Design review of a nanobody against a Pseudomonas RnfH family protein

The target is an RnfH family protein from Pseudomonas: MAEHLAIEVALALPERQWLLSLELEEGATVAQAVLASGLLDQLTPEQREGYRVGIFGKQVAKPEERTLLEGERVEIYRPLLADPKESRKRRAEKARAKAGL

The starting nanobody, numbered sequentially along its chain, is: EVQLVESGGGLVQAGGSLRLFCAASGFTFSRSVMAWLRQAPGKRREWVAYISPGGNTLYADSVRDRFTISRDNAKNTVSLQMNSLKPEDTAIYFCAALEIESGGNLERQNVFRHWGQGTQVTVSS

The predicted pose of the binder on its target:
Amino acid sequence: MAEHLAIEVALALPERQWLLSLELEEGATVAQAVLASGLLDQLTPEQREGYRVGIFGKQVAKPEERTLLEGERVEIYRPLLADPKESRKRRAEKARAKAGL
Amino acid sequence: EVQLVESGGGLVQAGGSLRLFCAASGFTFSRSVMAWLRQAPGKRREWVAYISPGGNTLYADSVRDRFTISRDNAKNTVSLQMNSLKPEDTAIYFCAALEIESGGNLERQNVFRHWGQGTQVTVSS
Repeated sequence: MAEHLAIEVALALPERQWLLSLELEEGATVAQAVLASGLLDQLTPEQREGYRVGIFGKQVAKPEERTLLEGERVEIYRPLLADPKESRKRRAEKARAKAGL
Repeated sequence: EVQLVESGGGLVQAGGSLRLFCAASGFTFSRSVMAWLRQAPGKRREWVAYISPGGNTLYADSVRDRFTISRDNAKNTVSLQMNSLKPEDTAIYFCAALEIESGGNLERQNVFRHWGQGTQVTVSS
């Protein structure tokens, strides 16, 4: 008989964090949890190309194959260089410093 | 009151196609991840497809390249186009919604699950 898995999905961005509690069917994978959370919608298309996932600090190499256990937390990690606001801000600061203003 | 009403099921020969529909009401469809699941006789319910509000999709390996999930936020519907059907696709198909709890900067948000009653798909050989 099918039981539900109670799991969490987390995403941290520079200005906001999400932690969602959700229930999935027994046998659900990490990839299912990521999609079911809807949190990929918070990433830019570029970030969605390069994000990684982990469970309790360990990266998951094959999210489509890793089945979940009750109480696990899936952690979505954004790529380091996919924050255009930070990059623009850093570029502007560099330009002001170079101009001597 | 939350309602998810599936339709479009029926009997079809192997190799044929069906399109399932799910009409949703009573919750915020545009913030919900929508899903199709199925349950064959004597088997566990298994997921078939997910689609996020932004259109990101995931399919079970057994249906990839044959089934397509889509949604219409203006009509609050989700559909499943099923092509190249096989006898092993025979099951009751359920529409489900995963509604993210509304609430600004809360540290923890729940996801509420809503189910339809299902529609039968039977694929004969």

Every structure here is computed, and every statement about binding is inferred from those structures rather than measured.

The first mutant carries P53L in the nanobody's CDR2, where Pro53 only grazes the target's Asp41. Predicted affinity falls sharply, and no reliable bound structure emerges. So slight a contact does not explain the loss, though proline may help shape the loop.

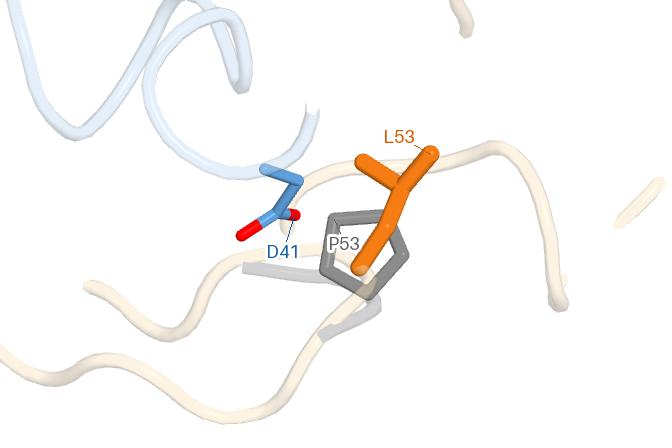
P53L beside target Asp41, with the old side chain in gray, the new one in orange and target residues in blue. Throughout, dashed lines are the polar contacts of just the one model drawn; the text counts only contacts that most of the models share.

The next mutant combines S52G, G54Q, L58W and R108Y. In the starting design, Ser52 and the backbone of Gly54 hydrogen-bond to target Asp41, and Leu58 rests on target Ala31, Gln32 and Leu35. Binder Arg108 forms a salt bridge with target Glu8 and a hydrogen bond with Ser21, close to the like charge of Arg73. This is expected to be a much weaker binder, with no convincing placement on the target. Several contacts are at stake together, so no single mutation can be blamed.

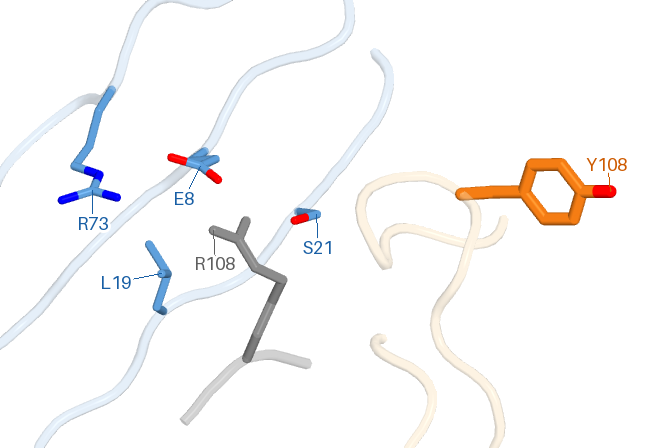
R108Y laid onto the earlier design's pose, with target Glu8, Leu19, Ser21 and Arg73.

N56D and G104Y alter Asn56, which hydrogen-bonds to target Asp41, and Gly104, which has no steady contact. Predicted binding is greatly reduced relative to the start, and the complex becomes uncertain. Repulsion between the new aspartate and target Asp41 is plausible, but losing the flexible glycine could also disturb CDR3.

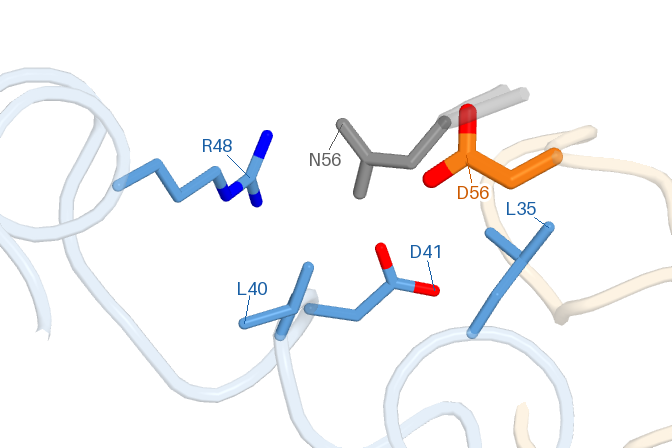
N56D among target Leu35, Leu40, Asp41 and Arg48.

S52T adds a methyl group to the serine that hydrogen-bonds to target Asp41. Predicted affinity rises, making this the best design so far, and S52T is carried forward. Thr52 keeps the bond and also touches target Gly38, while binder Asn56 gains a hydrogen bond to target Arg48. Threonine probably helps by filling a little more space without giving up the hydroxyl.

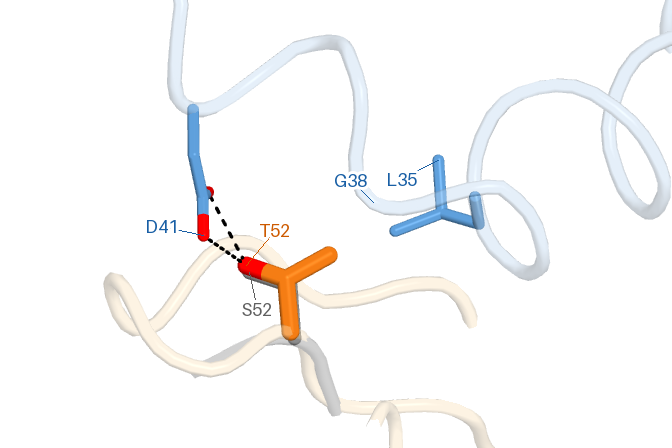
S52T with target Leu35, Gly38 and Asp41.

On this background, R108M and V111S change two CDR3 residues. Arg108 pairs with target Glu8 and contacts Leu19 and Ser21. Val111 lies against target Leu20 and Leu22, its backbone bonded to that of Ser21. The mutant underperforms badly in silico and has no dependable binding mode. Losing the salt bridge, the hydrophobic cover of the two leucines, or both could account for this.

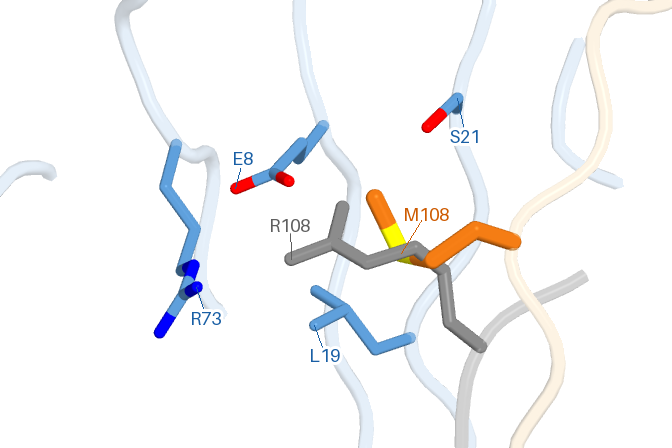
R108M near target Glu8, Leu19, Ser21 and Arg73.

Y50A, T52I, V111L and R113D come together. Binder Tyr50 covers Gln32, Leu35 and Ala36 on a target helix, Thr52 bonds to target Asp41, Val111 sits on the target strand, and Arg113 forms salt bridges with target Glu23 and Glu25. Predicted affinity falls steeply, leaving no trustworthy structure to inspect. An aspartate facing two glutamates is one likely liability, and the missing aromatic ring is another.

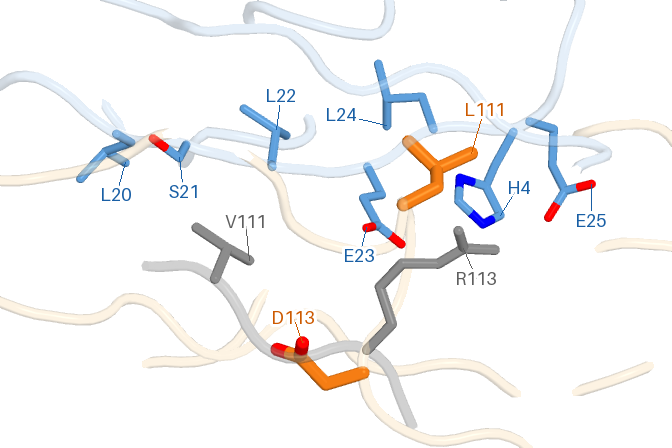
V111L and R113D laid onto the earlier design's pose, with target His4 and Leu20 through Glu25.

L58Q and L106P replace two leucines. Leu58 contacts target Ala31, Gln32 and Leu35, whereas Leu106 just brushes target Arg16 and Gln17. A far weaker binder is expected, and its position on the target is unresolved. Glutamine may suit the largely nonpolar helix patch poorly, or proline may distort CDR3.

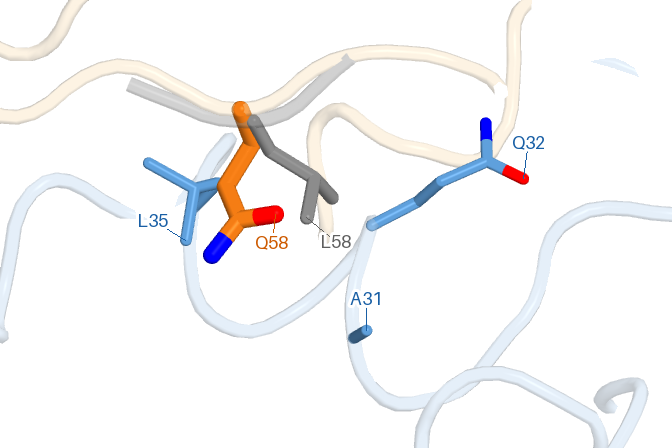
L58Q laid onto the earlier design's pose, with target Ala31, Gln32 and Leu35.

With N56S and R108P, the residues replaced are Asn56, hydrogen-bonded to target Asp41 and Arg48, and Arg108, the partner of target Glu8. Predicted binding is strongly reduced, and no clear complex forms in the model. Proline removes the charge and may strain the backbone beside the target strand, although its effect cannot be separated from that of the serine.

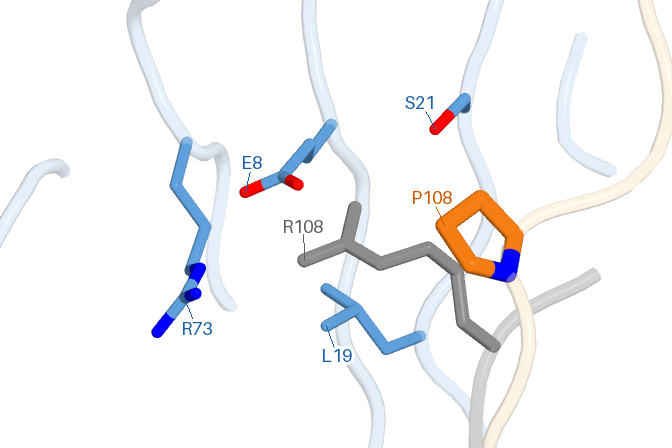
R108P with target Glu8, Leu19, Ser21 and Arg73.

N56I and L106S change that same hydrogen-bonding Asn56, along with Leu106 at the edge of the interface. The mutant outperforms the best design so far in silico, and both mutations join S52T. Ile56 nestles against target Leu35, Leu40 and Arg48, Ser106 makes no lasting contact, and Thr52 no longer touches target Gly38. Nonpolar packing at position 56 seems the likelier source of the gain, but neither mutation is tested alone.

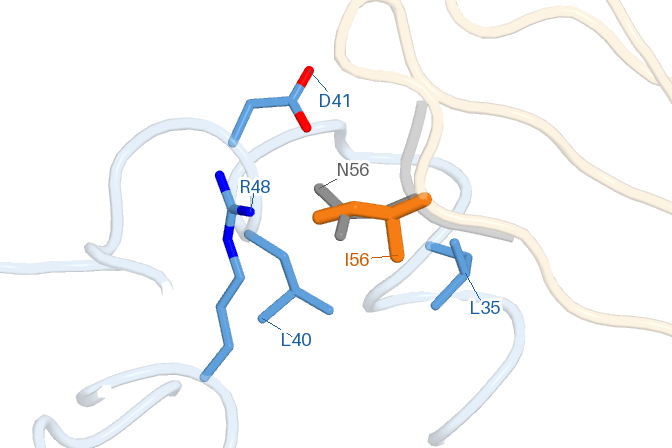
N56I among target Leu35, Leu40, Asp41 and Arg48.

E107M and V111H follow. Glu107 makes a backbone hydrogen bond with target Leu19, and Val111 makes one with target Ser21 while lying across Leu20 to Leu22. Predicted affinity falls a long way. Met107 keeps its backbone bond, but His111 loses the contacts with target Leu20 and Ser21 and bonds instead to the backbone of Ala36. Binder Gln109 also loses its backbone bond to target Leu19. The larger, more polar histidine probably disrupts the pairing between CDR3 and the target strand.

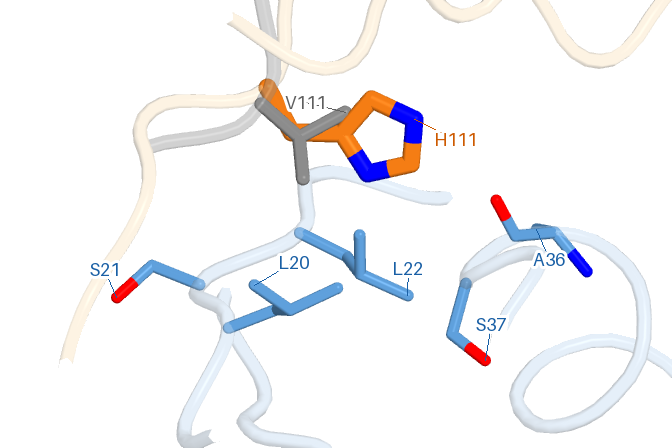
V111H with target Leu20, Ser21, Leu22, Ala36 and Ser37.

E107Y alone replaces Glu107, whose only contact is the backbone bond to target Leu19. Predicted binding is essentially unchanged, and the mutation is not kept. Tyr107 preserves the bond and adds contact with target Gln17. A bond made through the backbone presumably leaves the side chain some freedom.

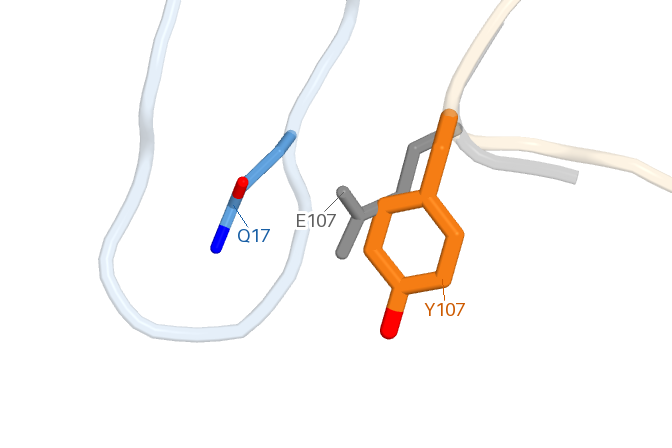
E107Y beside target Gln17.

V33P and L58Y both face the target helix, where Val33 of CDR1 touches target Ala36 and Leu58 touches target Ala31, Gln32 and Leu35. In silico, the pair underperforms by a wide margin and cannot be placed with confidence. Proline may alter the CDR1 backbone, and tyrosine may be too bulky for the leucine's site.

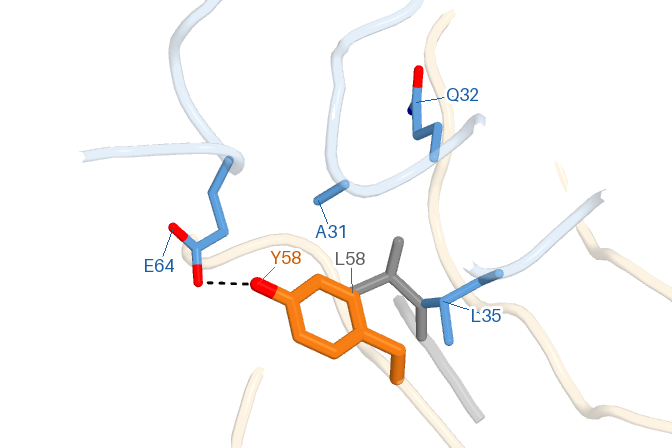
L58Y with target Ala31, Gln32, Leu35 and Glu64.

I100R puts a charged side chain where Ile100 leans on target Leu20. Predicted affinity stays about level, so the best design so far stands. Arg100 still contacts that leucine, suggesting that its aliphatic stem can substitute for isoleucine.

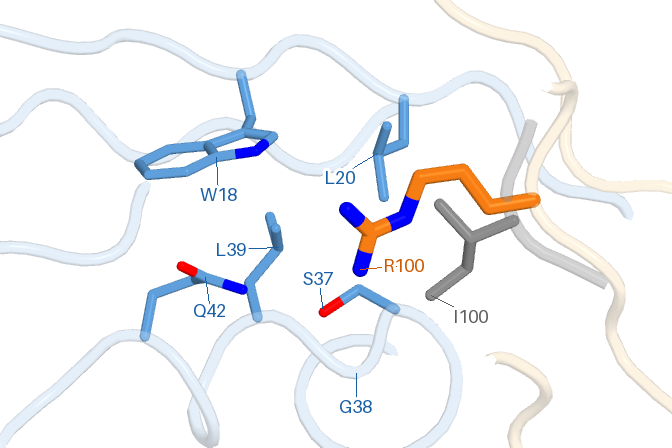
I100R with target Trp18, Leu20, Ser37, Gly38, Leu39 and Gln42.

I56H exchanges the isoleucine lying against target Leu35, Leu40 and Arg48. The mutant is expected to be a weaker binder. His56 hydrogen-bonds to target Asp41 and Arg48, much as asparagine does, but leaves both leucines. This single change suggests that hydrophobic packing is worth more here than those polar bonds.

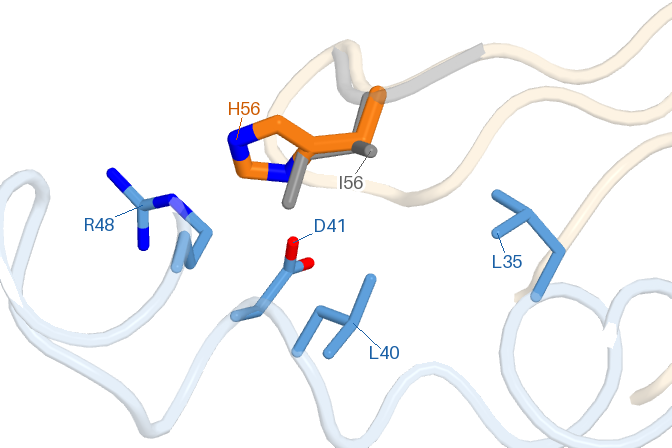
I56H among target Leu35, Leu40, Asp41 and Arg48.

Another mutant carries Y50Q, Q109F, V111Y and R113Y. Tyr50 covers the target helix, Gln109 and Val111 pair with the target backbone across Leu19 and Ser21, and Arg113 forms a salt bridge with target Glu25. Predicted binding is severely reduced, with no credible bound arrangement. Three new aromatic rings may crowd the strand, though the lost helix contact and salt bridge could matter as much.

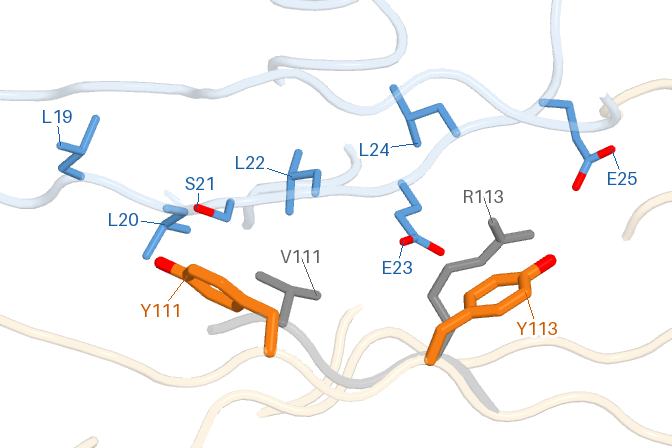
V111Y and R113Y laid onto the earlier design's pose, with target Leu19 through Glu25.

T52H, I56G, T57K and R113Q fall mainly in CDR2. Thr52 bonds to target Asp41, Ile56 contacts target Leu35, Leu40 and Arg48, Thr57 skims target Leu35, and Arg113 pairs with target Glu25. There is a large fall in predicted affinity, and the modelled complex is unreliable. Glycine cannot supply isoleucine's packing, nor glutamine a salt bridge, but each mutation's share is unknown.

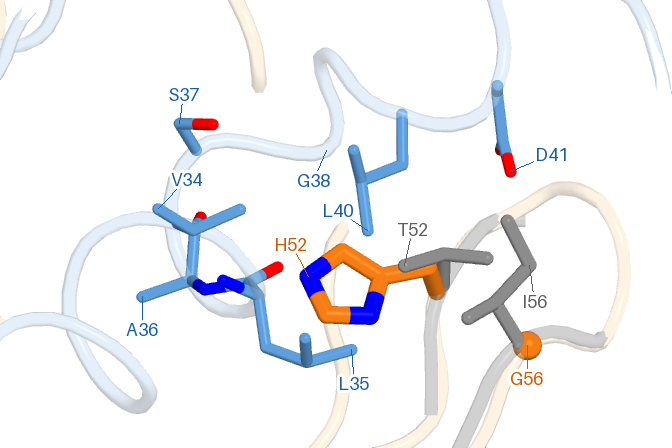
T52H and I56G laid onto the earlier design's pose, with target Val34 through Gly38, Leu40 and Asp41.

L98Y, I100R, E107Y and N110T all lie in CDR3. Leu98 touches target Ala36, Ile100 touches target Leu20, Glu107 bonds to the backbone of target Leu19, and Asn110 scarcely reaches target Ser21. Predicted binding is improved, and all four are carried forward. Tyr98 spans target Leu24 and Ala36, Arg100 adds a hydrogen bond to the backbone of target Ser37, and Tyr107 lies along target Gln17, Trp18 and Leu19. Thr110 remains marginal, while binder Arg113 gains contact with target Leu24. Since I100R and E107Y are each neutral alone, L98Y is a reasonable candidate for the gain, but N110T or the combination could be responsible.

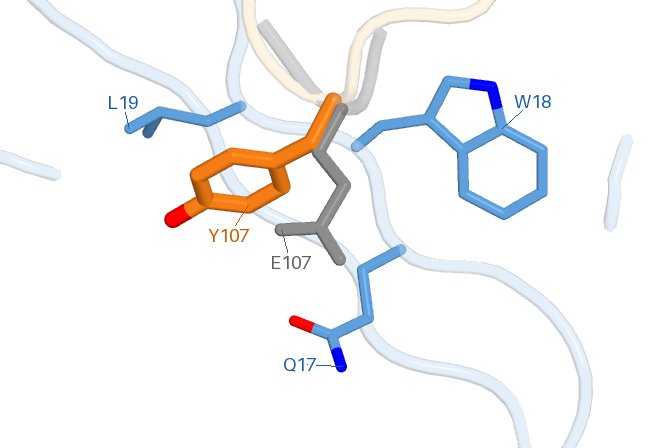
E107Y with target Gln17, Trp18 and Leu19.

I56W enlarges Ile56, which in this design contacts target Leu40, Asp41 and Arg48. The mutant heavily underperforms the best design so far in silico. Trp56 retains only the contact with target Arg48, probably because its ring is too large to settle where isoleucine fits.

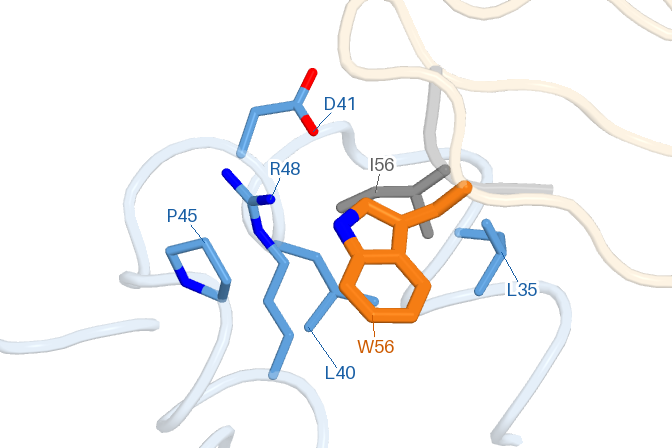
I56W with target Leu35, Leu40, Asp41, Pro45 and Arg48.

The best design overall carries S52T, N56I, L98Y, I100R, L106S, E107Y and N110T. It has a confidently modelled interface and is expected to be a much stronger binder than the start. Its sequence is: EVQLVESGGGLVQAGGSLRLFCAASGFTFSRSVMAWLRQAPGKRREWVAYITPGGITLYADSVRDRFTISRDNAKNTVSLQMNSLKPEDTAIYFCAAYERESGGNSYRQTVFRHWGQGTQVTVSS

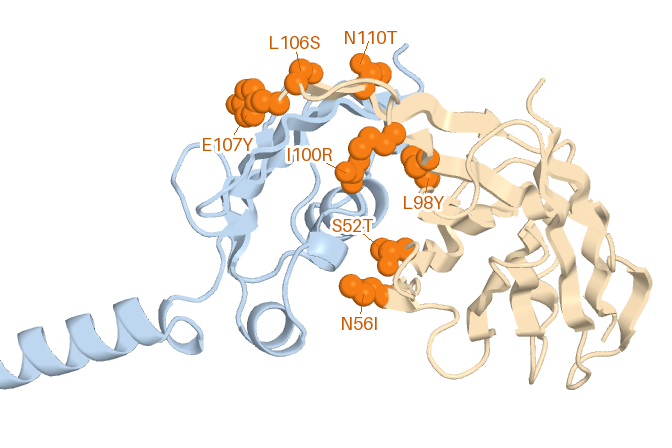
The whole final complex, with the target in pale blue, the binder in pale orange and side chains that differ from the start as orange spheres.

The predictions favor a binder that holds both the target's strand from Gln17 to Glu25 and its helical surface from Ala31 to Asp41. Along the strand, binder positions 107, 109 and 111 make backbone hydrogen bonds with target Leu19 and Ser21. Position 111 appears to need a small hydrophobic side chain such as valine, whereas 107 accepts glutamate or tyrosine and nearby 100 accepts isoleucine or arginine. Binder Arg108 and Arg113 meet target Glu8 and Glu25, and framework Arg44 meets target Glu26. Every mutant that replaces Arg108 or Arg113 fares badly, though always with other mutations present.

On the helical surface, the favored design retains binder Val33, Tyr50 and Leu58, and uses Tyr98 to reach both helix and strand. Position 52 does best with threonine, which keeps a hydroxyl for target Asp41, and position 56 with a medium-sized aliphatic residue such as isoleucine. The predictions argue most directly against histidine or tryptophan at 56 and leucine in place of Pro53. With less certainty, because the mutations come in groups, they also discourage acidic residues facing target Asp41 or Glu25, and polar or bulky replacements at binder positions 58 and 111.